Design review of an antibody Fv against Bsl6731

The target is the Brevundimonas protein Bsl6731, or possibly one domain of it: MSDALPDRLSVDPDSPFHNAELLARGVGIRFKGEEKTNVEEYCVSEGWVRLAVGNRVDRRGKALTVKLQGPVEPFIKGE

The starting antibody Fv: VH: QVQLQQPGAELVKPGASVKLSCKASGYTSIYSDMNWVKQRPGQGLEWIGNIFLYDGGINYNERFKSKATLTVDTSSSTAYMQLSSLTSDDSAVYYCAREELFPDIIYYWGQGTLVTVSA VL: EIVMTQAAPSVPVTPGESVSISCRSSKSVKRTSFYSDLYWFLQRPGQSPQLLIYRASDRASGVPDRFSGSGSGTAFTLRISRVEAEDVGVYYCLQSLVGTSTFGAGTKLELK

Heavy-chain residues carry the prefix H:, light-chain residues carry L:, and unprefixed residues belong to the target. Numbering is sequential along each chain and follows no antibody scheme. Every structure here is a computed model, and every outcome is a prediction drawn from one, with nothing measured.

The site centres on the target loop from Val53 to Arg56. At the start, H:Tyr31, H:Leu101 and H:Phe102 cover a nonpolar patch formed by Leu51, Val53, Val66 and Leu68. H:Asp33 pairs with Arg56, while H:Phe52 and H:Tyr54 lie against Leu64. The light chain meets Asn55 through L:Arg31 and L:Ser96, Thr37 through L:Asp58, Asn38 through L:Arg55, and another nonpolar patch through L:Phe34.

The design H:D33Y/L:R31N is far inferior to the start by the score. H:Asp33 in CDR-H1 had a salt bridge to Arg56, and L:Arg31 in CDR-L1 had a hydrogen bond to the Asn55 backbone. The variant cannot be placed reliably on the target. Replacing a small acid with a bulky ring beside Arg56 could be responsible, but the two substitutions are not separated.

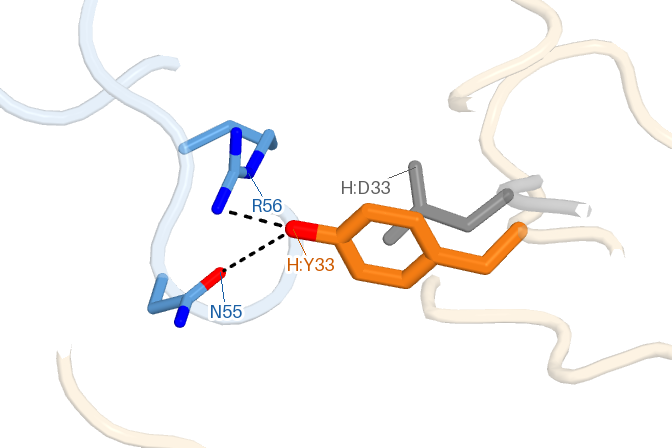
H:D33Y near target Asn55 and Arg56, with the old side chain gray, the new one orange and target residues blue. Dashes in these pictures mark polar contacts in a single prediction; the text goes by what most predictions agree on, which may be fewer bonds.

H:N50G scores level with the start, which remains the working design. H:Asn50 in CDR-H2 only grazes Arg56, and glycine has no consistent contact with the target, so the amide appears to contribute little here.

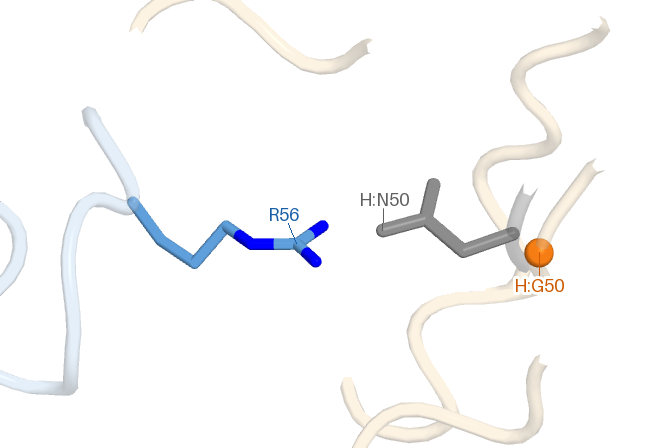
H:N50G beside target Arg56.

With L:F34M, predicted affinity is essentially unchanged, and the substitution is not kept. The phenylalanine in CDR-L1 rests on Val11, Leu23 and Val27. Methionine holds Val11 and Val27 and trades Leu23 for Val39, suggesting that this patch accepts a flexible nonpolar chain as readily as a ring.

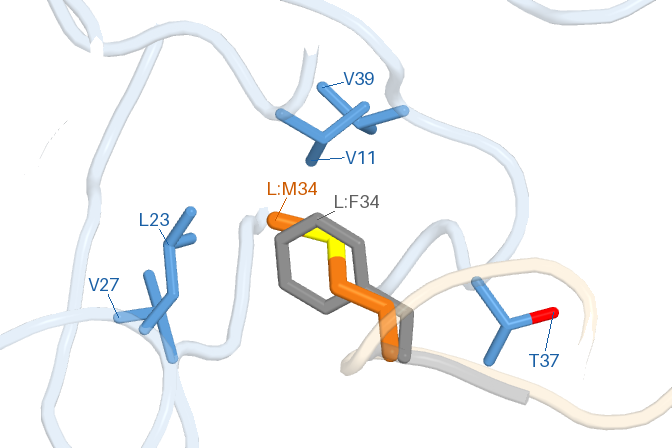
L:F34M among target Val11, Leu23, Val27, Thr37 and Val39.

H:Y31R brings a large predicted loss. The tyrosine in CDR-H1 lies across Val53 and Val66, whereas the arginine variant has no dependable modelled position. A flat ring suits these valines, and a charged group probably pays to shed its water there without finding a partner.

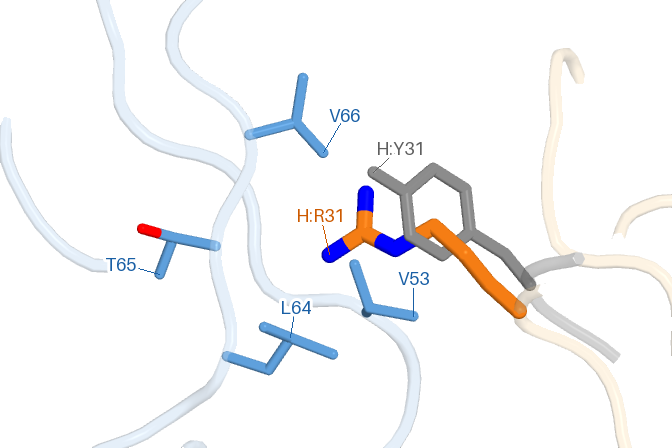
H:Y31R laid onto the earlier design's pose, with target Val53, Leu64, Thr65 and Val66.

L:R31A scores about the same as the working design and is set aside. The arginine's contact and hydrogen bond with Asn55 disappear, and L:Phe34 leaves Val27, while L:Asp37 comes against Asn55. The arginine seems dispensable here. That casts suspicion on H:D33Y in the first design, although asparagine at L:31 is not tested alone.

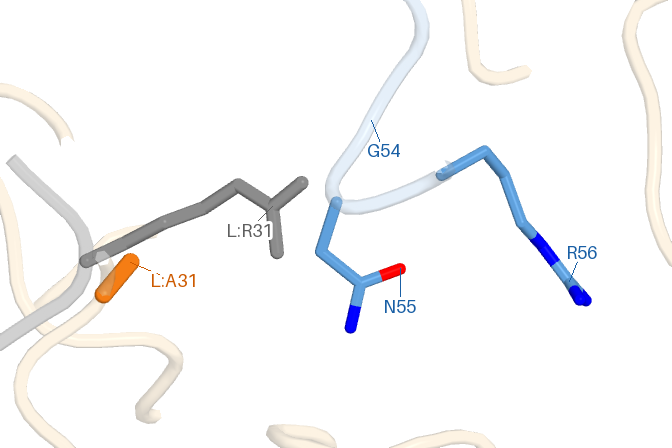
L:R31A near target Gly54, Asn55 and Arg56.

H:L101D is expected to reduce affinity sharply. The leucine in CDR-H3 sits against Val53 and Gly54, and its backbone hydrogen bonds to that of Gly54. With aspartate, the modelled complex becomes uncertain. The likely cause is that a carboxylate replaces nonpolar cover in a spot where it would be poorly solvated.

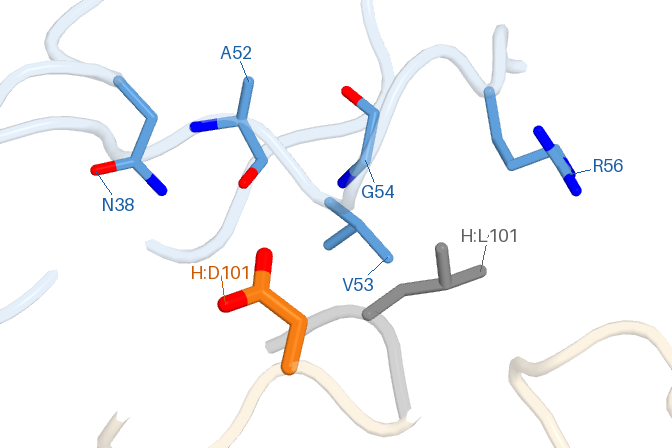
H:L101D laid onto the earlier design's pose, with target Asn38, Ala52, Val53, Gly54 and Arg56.

L:R31V/L:S33Q leaves the score about where it was, and neither substitution is kept. Valine gives up the arginine's hold on Asn55, as alanine did. L:Ser33 brushes Val11 and Leu23, and glutamine merely brushes Leu23. These CDR-L1 positions seem to carry little of the interface at this stage.

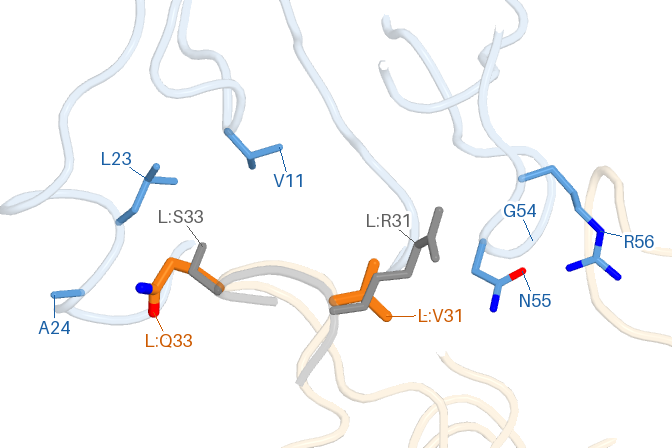
L:R31V/L:S33Q with target Val11, Leu23, Ala24, Gly54, Asn55 and Arg56.

L:G99Q gives a predicted gain and enters the working design. Glycine in CDR-L3 hardly reaches Asn55, but glutamine hydrogen bonds to its backbone, while L:Arg31 loses its own bond there. L:Thr32 now meets Val11, L:Arg55 hydrogen bonds to Asn38, and L:Phe34 shifts from Leu23 to Ile29. A long, neutral amide plausibly suits the loop's exposed backbone, though the surrounding adjustments may share in the gain.

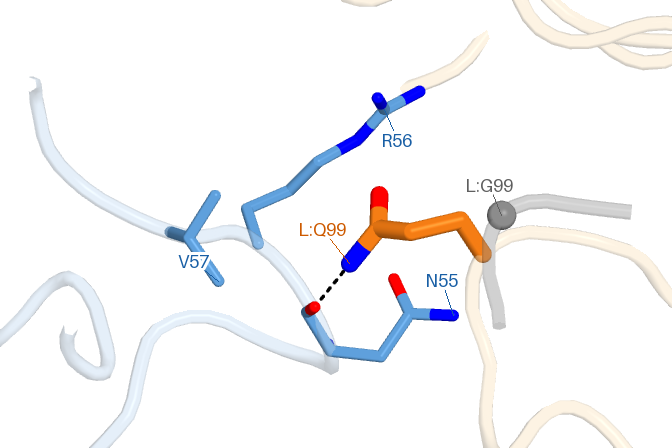
L:G99Q beside target Asn55, Arg56 and Val57.

H:F102L neither raises nor lowers the score appreciably, so phenylalanine stays. Leucine at this CDR-H3 position keeps Leu51, Val53 and Val66 but falls short of Leu68. Backbone hydrogen bonds from H:Leu101 to Gly54 and from H:Pro103 to Asn38 are lost, and L:Phe34 returns from Ile29 to Leu23. Meanwhile H:Phe52 gains Val53 and H:Asp104 forms a salt bridge with Lys36. Nonpolar bulk appears to matter more here than aromaticity.

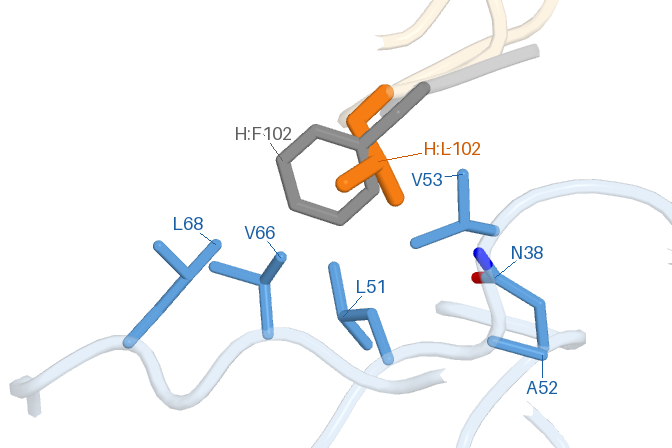
H:F102L among target Asn38, Leu51, Ala52, Val53, Val66 and Leu68.

H:P103Q scores far below the working design. The proline's backbone hydrogen bonds to Asn38, whereas glutamine only skims Lys36, Asn38, Leu51 and Leu68. Its neighbour H:Phe102 comes off Leu51 and Val53, and L:Phe34 leaves Ile29, although H:Phe52 gains Val53. The previous design lost the same hydrogen bond at no evident cost, so proline's main role is probably to hold CDR-H3 in a shape that seats H:Phe102.

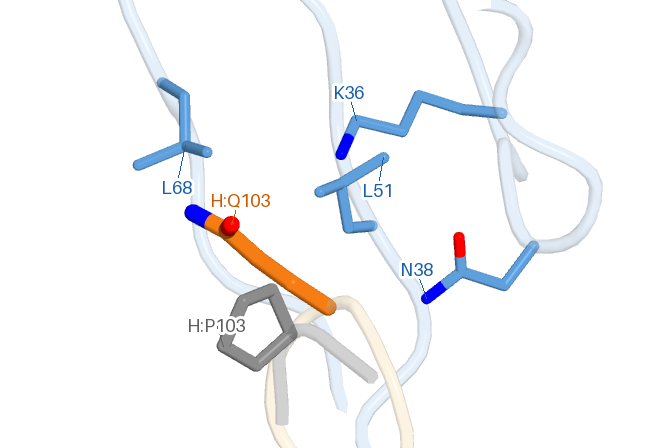
H:P103Q with target Lys36, Asn38, Leu51 and Leu68.

H:D33Q/L:F34L is superior by the score, and both substitutions join L:G99Q in the working design. The salt bridge from H:33 to Arg56 becomes a hydrogen bond, so a charge is apparently not required there. Leucine at L:34 keeps Val11 and Val27 but releases Ile29 and Val39, and L:Ser33 leaves Leu23. L:Arg31 now forms a salt bridge with Glu40 and a hydrogen bond to the Gly54 backbone, while L:Gln99 moves its bond from Asn55 to Arg56. This polar rearrangement may explain the result, but neither substitution can be credited alone.

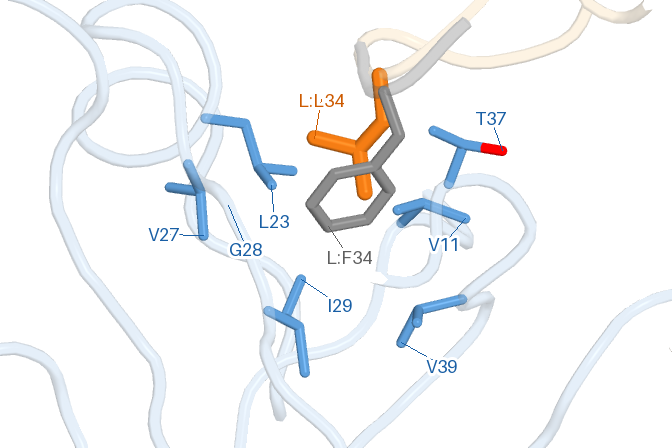
L:F34L with target Val11, Leu23, Val27, Gly28, Ile29, Thr37 and Val39.

A predicted loss follows from L:S96F. The serine in CDR-L3 hydrogen bonds to Asn55 through both side chain and backbone, while phenylalanine simply leans on it. L:Arg31 also loses its salt bridge to Glu40, which takes a hydrogen bond from L:Tyr35 instead. The ring likely leaves the amide of Asn55 short of polar partners.

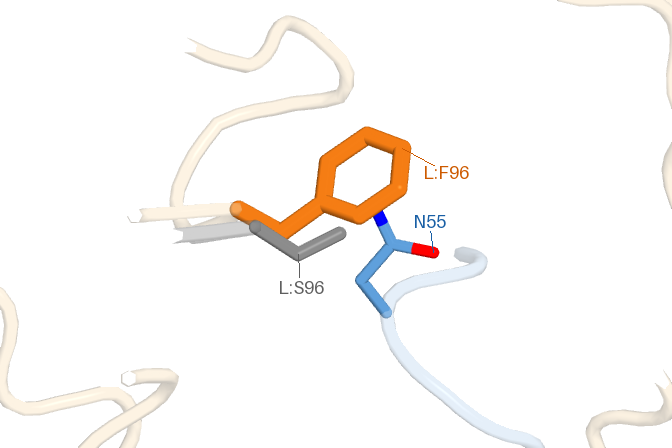
L:S96F against target Asn55.

L:L34I is inferior to the working design by the score. Isoleucine keeps Val11 but contacts Leu23 in place of Val27. The hydrogen bonds from L:Arg31 to Gly54 and from L:Gln99 to Arg56 also go. Since phenylalanine, methionine and leucine can all reach Val27, branching close to the backbone may be what fits poorly and unsettles nearby contacts.

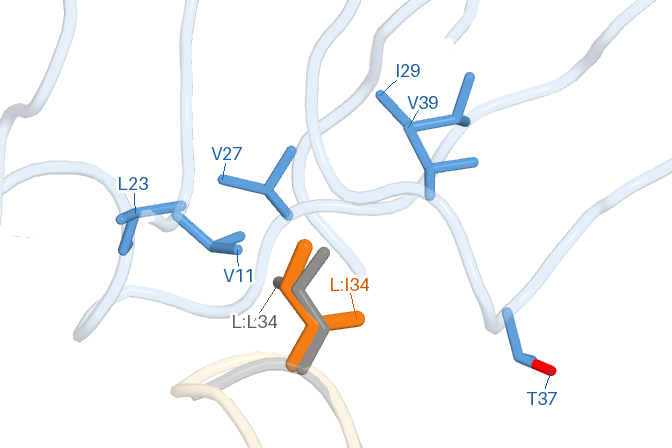
L:L34I among target Val11, Leu23, Val27, Ile29, Thr37 and Val39.

L:D37I makes no clear difference to predicted affinity and is not adopted. The aspartate in CDR-L1 is only marginally in contact with Asn55, and isoleucine makes no lasting contact. L:Arg31 exchanges its Glu40 salt bridge for a hydrogen bond to the Arg56 backbone, L:Tyr35 bonds to Glu40, and L:Leu34 gains Leu23. These shifts seem to balance out.

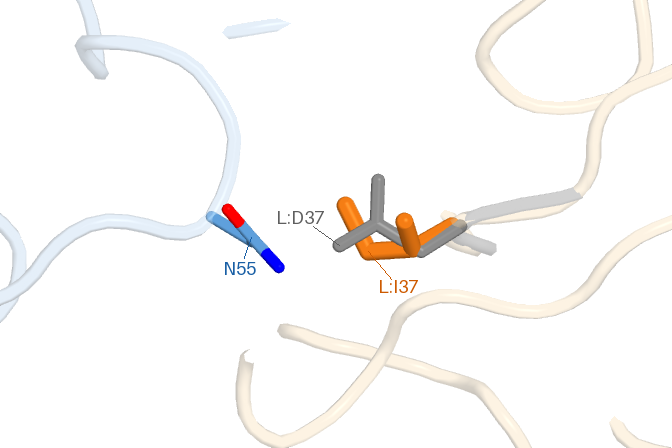
L:D37I near target Asn55.

L:Y35R is expected to enhance affinity and is carried into the working design. The tyrosine in CDR-L1 rests against Thr37 and Asn38. Arginine instead forms a salt bridge with Glu40 and a hydrogen bond to the Gly54 backbone, taking over both from L:Arg31, which returns to the Asn55 backbone. L:Leu34 gains Leu23 and L:Arg55 settles against Thr37. The benefit plausibly comes from engaging the acid and the Asn55 backbone at once, each with its own arginine.

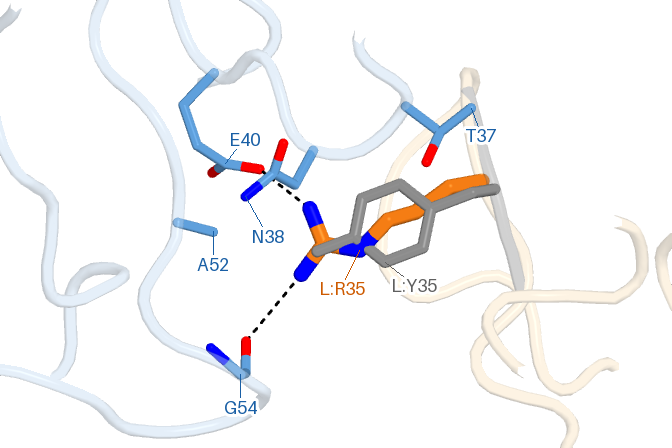
L:Y35R with target Thr37, Asn38, Glu40, Ala52 and Gly54.

The best design overall carries H:D33Q/L:F34L/L:Y35R/L:G99Q and scores far above the start, with a confidently modelled interface: VH: QVQLQQPGAELVKPGASVKLSCKASGYTSIYSQMNWVKQRPGQGLEWIGNIFLYDGGINYNERFKSKATLTVDTSSSTAYMQLSSLTSDDSAVYYCAREELFPDIIYYWGQGTLVTVSA VL: EIVMTQAAPSVPVTPGESVSISCRSSKSVKRTSLRSDLYWFLQRPGQSPQLLIYRASDRASGVPDRFSGSGSGTAFTLRISRVEAEDVGVYYCLQSLVQTSTFGAGTKLELK

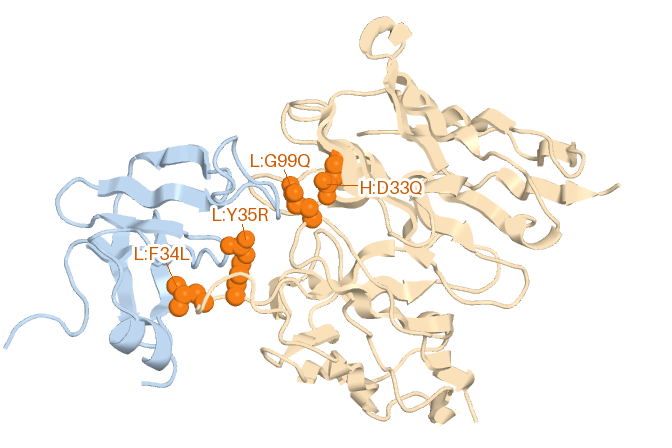
The whole final complex, with the target pale blue, the binder pale orange and side chains that differ from the start as orange spheres.

The predictions favor a binder that covers both nonpolar patches and offers polar partners to the Gly54–Arg56 loop and Glu40. Over Leu51, Val53 and Val66, they favor tyrosine at H:31, leucine at H:101 and phenylalanine or leucine at H:102, supported by proline at H:103. Charge at H:31 or H:101, or glutamine in place of that proline, brings a large predicted loss. On the patch around Val11 and Val27, L:34 does well with leucine, accepts phenylalanine or methionine in the starting design, and fares worse with isoleucine.

On the polar side, the models favor arginine at L:35 for Glu40, a small hydrogen-bonding residue at L:96 for Asn55, and glutamine at L:99, which ends up lying against Asn55 and Arg56. Glutamine at H:33 serves Arg56 in the best design, though it is tested only together with L:F34L. A ring is disfavored at L:96 and suspect at H:33. H:50, L:31, L:33 and L:37 tolerate the substitutions tried in the designs that score level, but H:Asn50 and L:Arg31 hydrogen bond to Arg56 and Asn55 respectively in the final model, so that freedom may not carry over.